Replacements in an antibody Fv modelled against a bacterial RNA methyltransferase

The target is a bacterial RNA methyltransferase, possibly just one domain of it: MVTNKQLISFIKDKHGFVAQTCWIADVKRSNGVKVPIAHNRISPDSMSKPCPSDKVKLIVEALKYYNMIR

The starting design is an antibody Fv: VH: EVQLQQSGAELVRPGASVKLSCTTSGFILTFGFIHWVKQRPEQGLEWIGRLFPKDGTTKYDPKFQGKATITVDTSSNTAYLHLSSLTSEDTAVYYCDGKDFPKNLEYWGPGTSVTVSS VL: DIVMTQSPSSLTVTTGEKVTMTCKSSQSLSDNDDDDNFLTWYQQKPGQSPKLLIYWDNERASGVPDRFTGSGSGTDFTLSISGVQAEDLAVYYCQNRYDDPHTFGAGTKLELK

Computed backbone of the complex, before any changes:
Amino acid sequence: MVTNKQLISFIKDKHGFVAQTCWIADVKRSNGVKVPIAHNRISPDSMSKPCPSDKVKLIVEALKYYNMIR
Amino acid sequence: EVQLQQSGAELVRPGASVKLSCTTSGFILTFGFIHWVKQRPEQGLEWIGRLFPKDGTTKYDPKFQGKATITVDTSSNTAYLHLSSLTSEDTAVYYCDGKDFPKNLEYWGPGTSVTVSS
Amino acid sequence: DIVMTQSPSSLTVTTGEKVTMTCKSSQSLSDNDDDDNFLTWYQQKPGQSPKLLIYWDNERASGVPDRFTGSGSGTDFTLSISGVQAEDLAVYYCQNRYDDPHTFGAGTKLELK
Repeated sequence: MVTNKQLISFIKDKHGFVAQTCWIADVKRSNGVKVPIAHNRISPDSMSKPCPSDKVKLIVEALKYYNMIR
Repeated sequence: EVQLQQSGAELVRPGASVKLSCTTSGFILTFGFIHWVKQRPEQGLEWIGRLFPKDGTTKYDPKFQGKATITVDTSSNTAYLHLSSLTSEDTAVYYCDGKDFPKNLEYWGPGTSVTVSS
Repeated sequence: DIVMTQSPSSLTVTTGEKVTMTCKSSQSLSDNDDDDNFLTWYQQKPGQSPKLLIYWDNERASGVPDRFTGSGSGTDFTLSISGVQAEDLAVYYCQNRYDDPHTFGAGTKLELK
């Protein structure tokens, strides 16, 4: 099972930024990947931050690298 | 079983160039990155740079810009380190390190000794 | 560049003793204090290539014995070996994986009496 640590490490080495777990979760949801419920426990008064538009393709690349999406 | 093999020792003159190879018995495209590391006696380890084999993207330590070029030939499962304009400061052992991100594993080559002498 | 400072430069111990060595980075190796740090430890035995010991400052690589423990706080990182064995004779390097270039410390040489 591919972990957030693996994704974050790949993105950092390939693209030079530390991906936030909420950005990874956002991109996973947009691409039909299940996001664990424990990682989505955010208070009703806080919004999950969407992945910034300039980071979406870079995180998608990581998901493809790990064969989580086509 | 994945193993890295590196080319044999090089004895070269100042001003020359050398091309070191790093071949995997596995499939090089399965590595996330290939890193090259320099080790001089008493100087420890120096990171040179890395290559992403899937698309050929590279990054270098600025002090190796113009000195080192990292390439890959995916058809032969071989990565290369090209060193130019050699000086005595380039005398070292050069390691390749294949980082397999899906498995959290690293495969280090045995190192290639380069000696630059007049 | 991130400067990685290791201490001590060498240690001499008897088998069975606990060894602790440190690595300091010139800046944080994470974006947040509670995040895992992009800090790696390597072991290099005499005449051998480096071997990955610890990644994310505290996670043991596959096949690494439980006697090896990594930890970190802020810019201060520690590698401990509980019950040092003869085969632990090596130089230990820390490496920054947070930012390019991925700089190494100068190493801590472990010697056995």

Every structure and binding outcome here comes from computation, not measurement. Numbering runs sequentially along each chain. Binder residues are marked VH or VL, and unmarked residues are the target's.

The Fv sits across the target's helical stretch from Lys5 to Lys14. VH loops cover Phe10, Lys14 and the nearby helical pair Tyr65 and Tyr66, while VL loops face Lys5, Ile8, Lys12 and loop residue Val18. Both chains reach Asp13. Each candidate is built from, and compared with, the best design so far, called the parent.

1. VH Phe31 to Arg and VL Phe38 to Ile. The first phenylalanine, in CDR-H1, grazes Tyr65; the second, in CDR-L1, rests against Ile8, Lys12 and Val18. Predicted affinity falls relative to the parent. VH Arg31 makes a backbone hydrogen bond to Tyr65, but VH Gly32 loses its own. VL Ile38 reaches only Val18, so reduced nonpolar coverage may contribute.

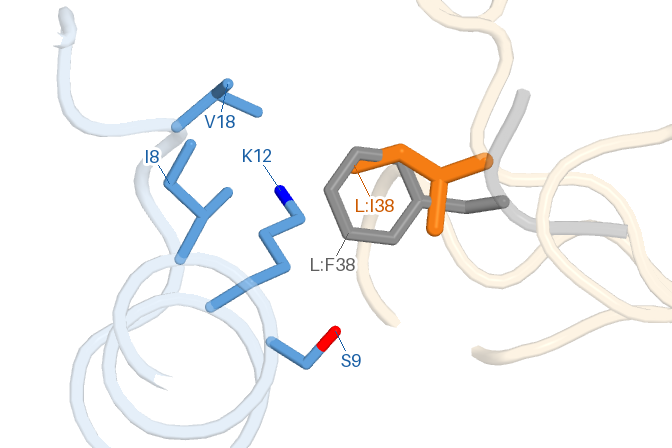
VL Phe38 to Ile beside Ile8, Lys12 and Val18, with the old side chain gray, the new one orange and target residues blue. In every panel, a dashed line is a polar contact in that particular model; the description keeps to bonds found in a majority of the models.

2. VH Phe52 to Glu and VL Phe38 to Arg. VH Phe52, in CDR-H2, lies against Phe10, Lys14 and Tyr65, and VL Phe38 covers Ile8, Lys12 and Val18. Seemingly, modelled affinity is far lower. The candidate cannot be placed reliably on the target. Putting charges into two largely nonpolar contacts is a plausible cause.

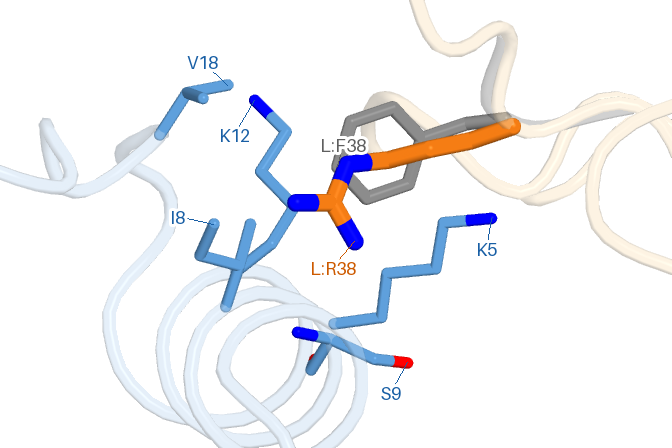
VL Phe38 to Arg, laid onto the earlier design's pose, near Ile8, Lys12 and Val18.

3. VL Glu59 to Asn. This CDR-L2 glutamate forms a salt bridge with Lys5. The candidate is predicted to underperform the parent. Neutral, shorter asparagine hardly reaches the lysine, and the bridge from VL Asp99 to Lys12 also disappears. An acid appears useful opposite Lys5.

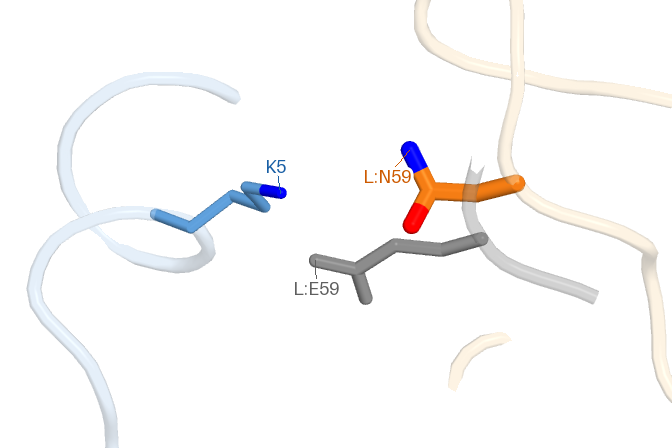
VL Glu59 to Asn beside Lys5.

4. VH Lys99 to Arg. This CDR-H3 lysine has no consistent target contact. The computed binding verdict is favorable, and the candidate becomes the parent. Arginine makes no lasting contact either. VH Asn104 now meets Gln6, while VH Phe33 leaves Phe10 and VL Arg97 loses its bridge to Asp13. The contacts do not explain the gain.

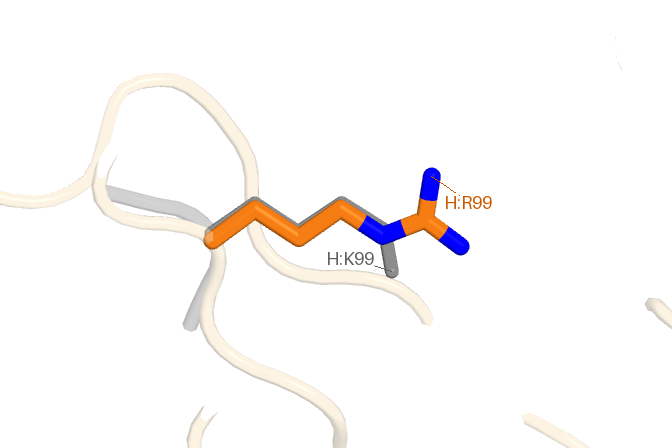
VH Lys99 to Arg, with no target residue close enough to draw.

5. VH Phe31 to Lys. The old ring only brushes Tyr65. Predicted affinity falls. As with arginine, the backbone here bonds to Tyr65 while VH Gly32 lets go, and VH Phe101 loses Tyr66. A long, positive side chain may unsettle the fit around the tyrosines.

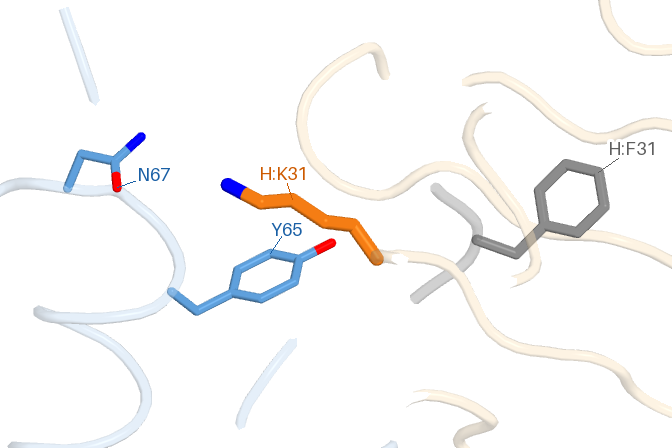
VH Phe31 to Lys near Tyr65 and Asn67, with the old binder laid onto the new pose.

6. VH Thr57 to Tyr, VL Asp36 to Glu and VL Trp56 to Leu. The threonine grazes Lys14, the aspartate pairs with Lys5, and the tryptophan leans on Lys5. Modelled affinity appears much lower. VH Tyr57 settles against Lys14, and both new VL residues touch Lys5, but the salt bridge from VL position 36 is gone. That loss and the removal of a broad indole ring are possible causes.

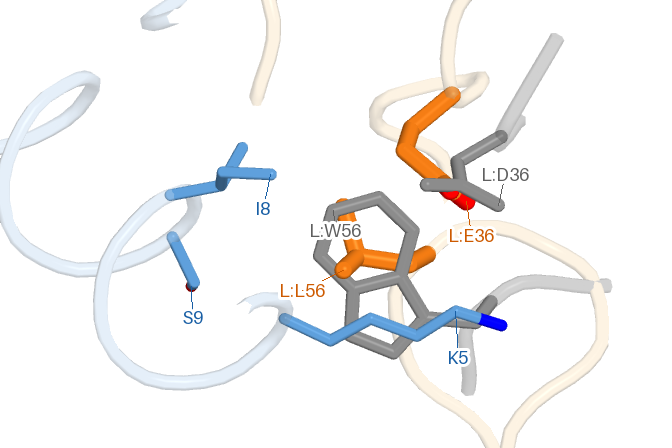
VL Trp56 to Leu and VL Asp36 to Glu near Lys5, Ile8 and Ser9.

7. VH Phe101 to His, VH Asn104 to Glu and VL His102 to Tyr. In CDR-H3, the phenylalanine contacts Ser9, Phe10 and Tyr66 and bonds to Gln6 through its backbone, while the asparagine touches Gln6. The CDR-L3 histidine just reaches Asp13. The candidate is predicted to outperform the parent and takes its place. VH His101 stays against Ser9 and Phe10 and makes a backbone bond to Tyr66, VH Glu104 keeps Gln6, and VL Asp33 gains Gln20 and Thr21. Both new rings hydrogen-bond to Asp13, suggesting that this carboxylate welcomes donors, though no replacement can be credited alone.

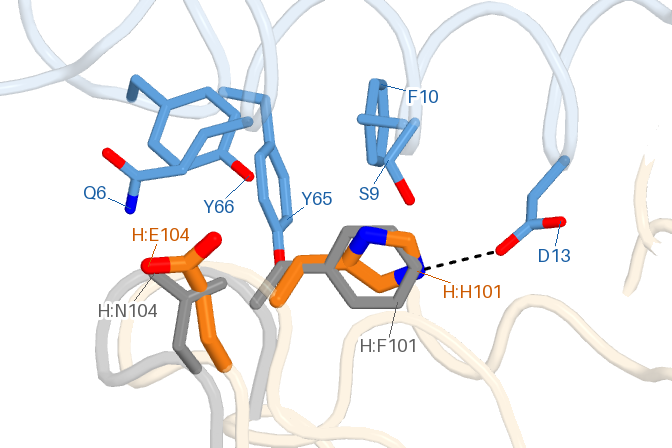
VH Phe101 to His and VH Asn104 to Glu among Gln6, Ser9, Phe10, Asp13 and Tyr66.

8. VH Phe33 to Ile and VL Asn32 to Pro. The CDR-H1 phenylalanine spans Phe10, Asp13 and Lys14; the CDR-L1 asparagine touches Val18. The computed verdict is strongly unfavorable. Isoleucine keeps the same neighbors, but proline makes no stable contact, and VL Asp31 and VL Asp33 lose their backbone bonds to Gln20. A distorted loop or a poorer fit by isoleucine could be responsible.

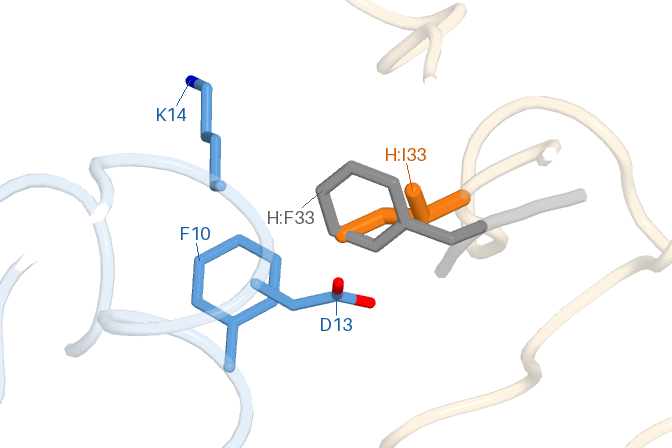
VH Phe33 to Ile beside Phe10, Asp13 and Lys14.

9. VH Gly32 to Asp and VL Tyr102 to Phe. The glycine skims Tyr65, and the tyrosine hydrogen-bonds to Asp13. Predicted affinity falls. VH Asp32 touches Phe10 and bonds to Tyr65 and Tyr66, but VH Pro102 loses Tyr66 and its backbone bond to Gln6. VL Phe102, lacking a hydroxyl, cannot bond to Asp13. These losses may outweigh the gains.

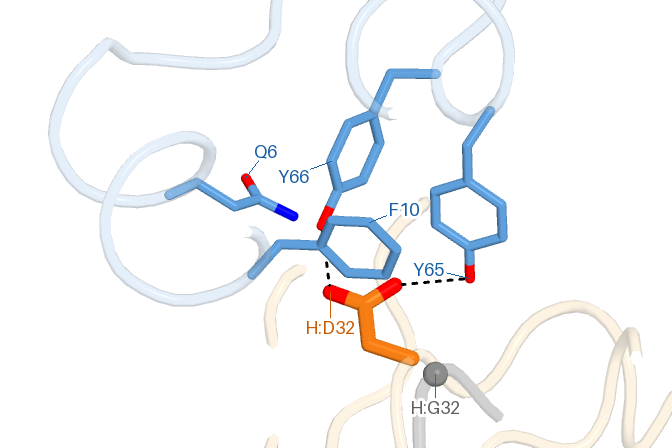
VH Gly32 to Asp near Phe10, Tyr65 and Tyr66.

10. VH Phe33 to Ile, alone. The ring lies across Phe10, Asp13 and Lys14. Seemingly, modelled affinity is far lower. Here isoleucine retains only Asp13, and VL Asp33 loses contacts along Gln20 to Cys22. This replacement is enough for a large drop, probably because a branched chain fits the helix less well than a flat ring.

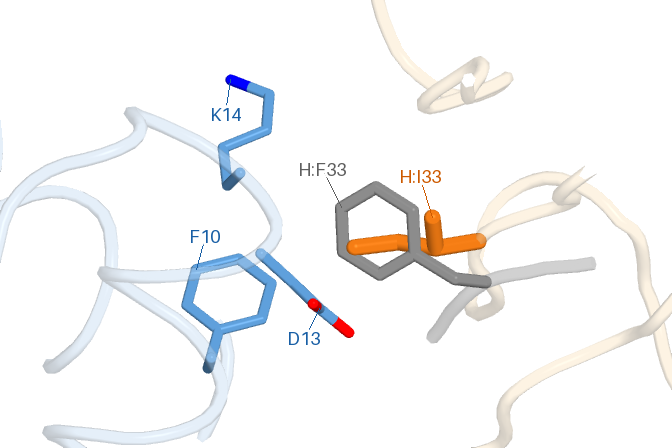
VH Phe33 to Ile with Phe10, Asp13 and Lys14.

11. VH Gly32 to Asp and VL Asp99 to Glu. The glycine is marginally in touch with Tyr65, and the CDR-L3 aspartate pairs with Lys12. The candidate is predicted to underperform the parent. VH Asp32 again bonds to both tyrosines, while VL Glu99 forms no bridge and VL Asp33 loses Gln20 and Thr21. Both candidates with VH Asp32 decline, hinting at a cost for placing charge among aromatic rings, though neither isolates it.

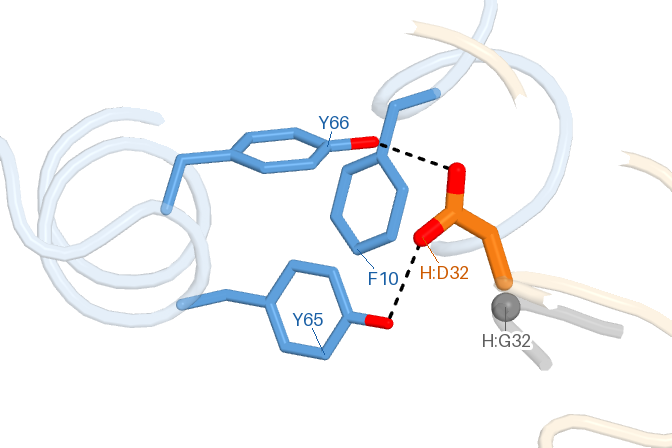
VH Gly32 to Asp beside Phe10, Tyr65 and Tyr66.

12. VH Phe52 to Asp. The ring contacts Phe10, Lys14 and Tyr65. The computed verdict is unfavorable. Aspartate gains a salt bridge to Lys14 but gives up both aromatic neighbors. Nonpolar contact seems worth more here than an ion pair, consistent with the glutamate in candidate 2.

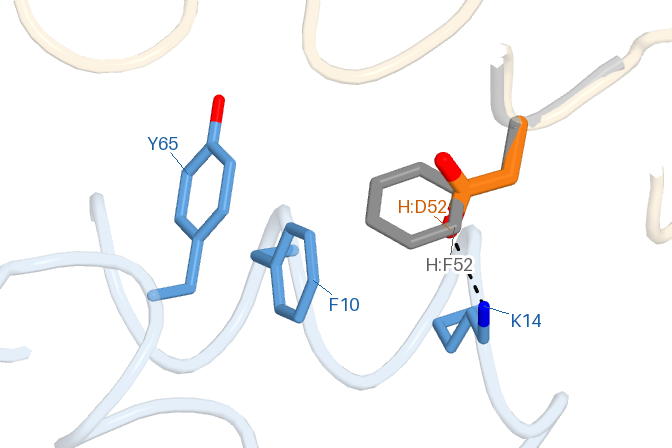
VH Phe52 to Asp near Phe10, Lys14 and Tyr65.

13. VH Phe33 to Ala, VH Pro102 to Tyr and VL Asp99 to Thr. The phenylalanine covers Phe10, Asp13 and Lys14; the proline rests on Tyr65 and Tyr66 with a backbone bond to Gln6; the aspartate bridges to Lys12. Predicted affinity falls sharply. Alanine scarcely reaches Asp13, VH Tyr102 keeps only Tyr66, and threonine has no steady partner. VH Phe52 also leaves Phe10 and Tyr65, so the aromatic cluster appears to loosen.

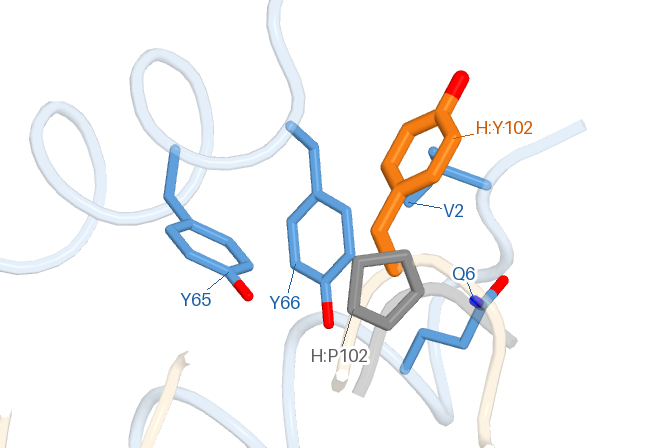
VH Pro102 to Tyr near Gln6, Tyr65 and Tyr66.

14. VH Phe31 to Val, VH Gly32 to Trp and VL Arg97 to Asp. Both VH residues lightly touch Tyr65, while the CDR-L3 arginine pairs with Asp13. Modelled affinity appears much lower. Valine gains contact and a backbone bond with Tyr65, which tryptophan merely grazes. VL Asp97 bridges to Lys12, but VL Asp99 loses that pairing. The new acid also sits near Asp13, where repulsion probably contributes.

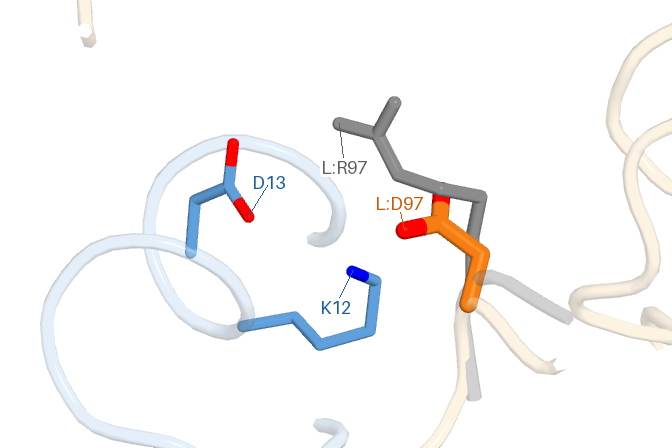
VL Arg97 to Asp beside Lys12 and Asp13.

15. VL Tyr98 to Arg and VL Asp99 to Leu. In CDR-L3, the tyrosine touches Val18 and makes a backbone bond to Lys12, and the aspartate forms a salt bridge with Lys12. The candidate is predicted to outperform the parent and replaces it. Arginine keeps the backbone bond, leucine hardly meets Lys12, and neighboring VL Asp100 pairs with that lysine. VH Arg50 gains a bond to the Lys12 backbone, despite their like charges, and VH Phe31 closes on Tyr65. The benefit may be indirect, since neither new side chain explains it.

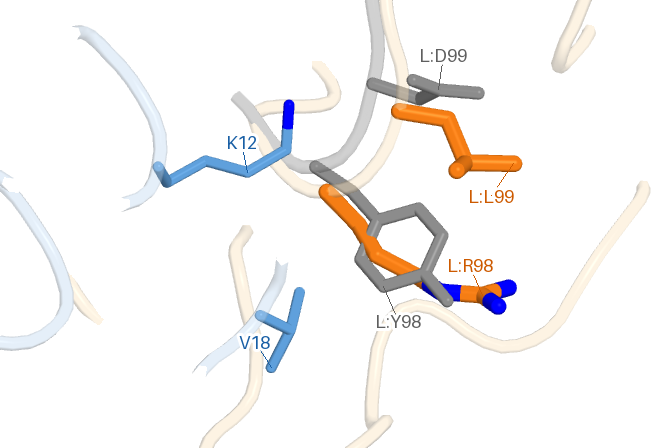
VL Tyr98 to Arg and VL Asp99 to Leu near Lys12 and Val18.

16. VH Arg50 to Gln and VL Asp100 to Gln. The CDR-H2 arginine lies against Asp13 and bonds to the backbones of Lys12 and Asp13; the aspartate bridges to Lys12. The computed verdict is unfavorable. Each glutamine bonds only to the Asp13 backbone. Losing the salt bridge and the arginine's wider reach likely outweighs any relief of repulsion with Lys12.

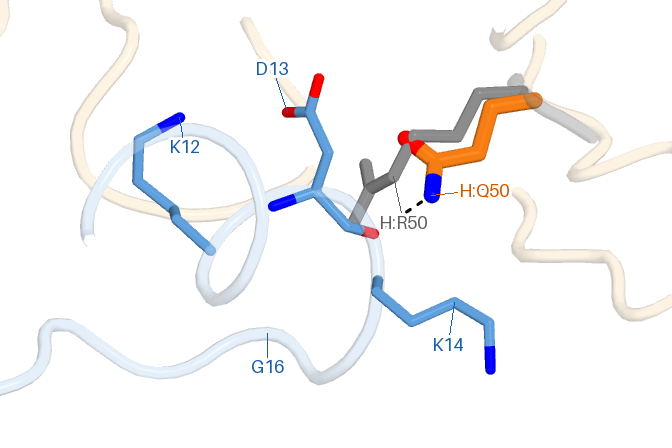
VH Arg50 to Gln near Lys12, Asp13 and Lys14.

17. VH Glu104 to Phe and VL Asp35 to Val. The glutamate touches Gln6, while the CDR-L1 aspartate has no regular partner. Predicted affinity falls. Phenylalanine meets Lys5 and Gln6, and valine makes no lasting contact. VH His101 loses its bond to Tyr66, and VL Asp33 loses Gln20 and Thr21, suggesting that both loops shift unhelpfully.

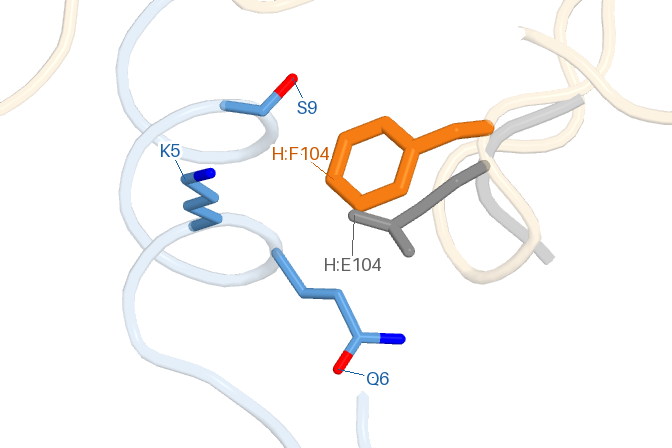
VH Glu104 to Phe beside Lys5, Gln6 and Ser9.

Candidate 15 is the best overall, with a confidently modelled interface and far better predicted binding than the start. It carries Arg99, His101 and Glu104 in VH, and Arg98, Leu99 and Tyr102 in VL.

Its sequence is: VH: EVQLQQSGAELVRPGASVKLSCTTSGFILTFGFIHWVKQRPEQGLEWIGRLFPKDGTTKYDPKFQGKATITVDTSSNTAYLHLSSLTSEDTAVYYCDGRDHPKELEYWGPGTSVTVSS VL: DIVMTQSPSSLTVTTGEKVTMTCKSSQSLSDNDDDDNFLTWYQQKPGQSPKLLIYWDNERASGVPDRFTGSGSGTDFTLSISGVQAEDLAVYYCQNRRLDPYTFGAGTKLELK

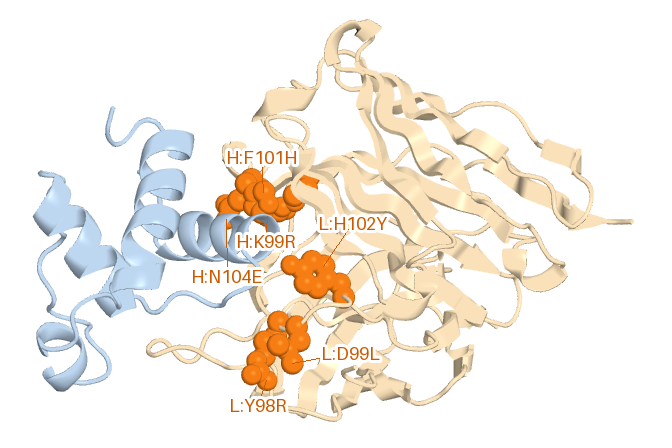
The whole final complex, with the target pale blue, the binder pale orange and side chains that differ from the start as orange spheres.

Against this target, the predictions favor aromatic rings at VH 33 and VH 52, covering Phe10, Lys14 and, for the latter, Tyr65. Around Asp13 they favor donors and positive charge: VH His101, VL Tyr102, VH Arg50 and VL Arg97. Lys5 suits acids at VL 36 and VL 59, and Lys12 suits one at VL 100. VH Pro102 against the tyrosines, VL Phe38 and VL Trp56 along the helix, and VL Asp33 against Gln20 to Cys22 complete the interface. Single replacements support VH Phe31, VH Phe33, VH Phe52, VH Arg99 and VL Glu59; the other preferences rest on combined changes or modelled contacts. The predictions argue against shrinking the central rings, trading aromatic contact for a salt bridge, placing an acid beside Asp13, or adding charge at VH 31 and VH 32.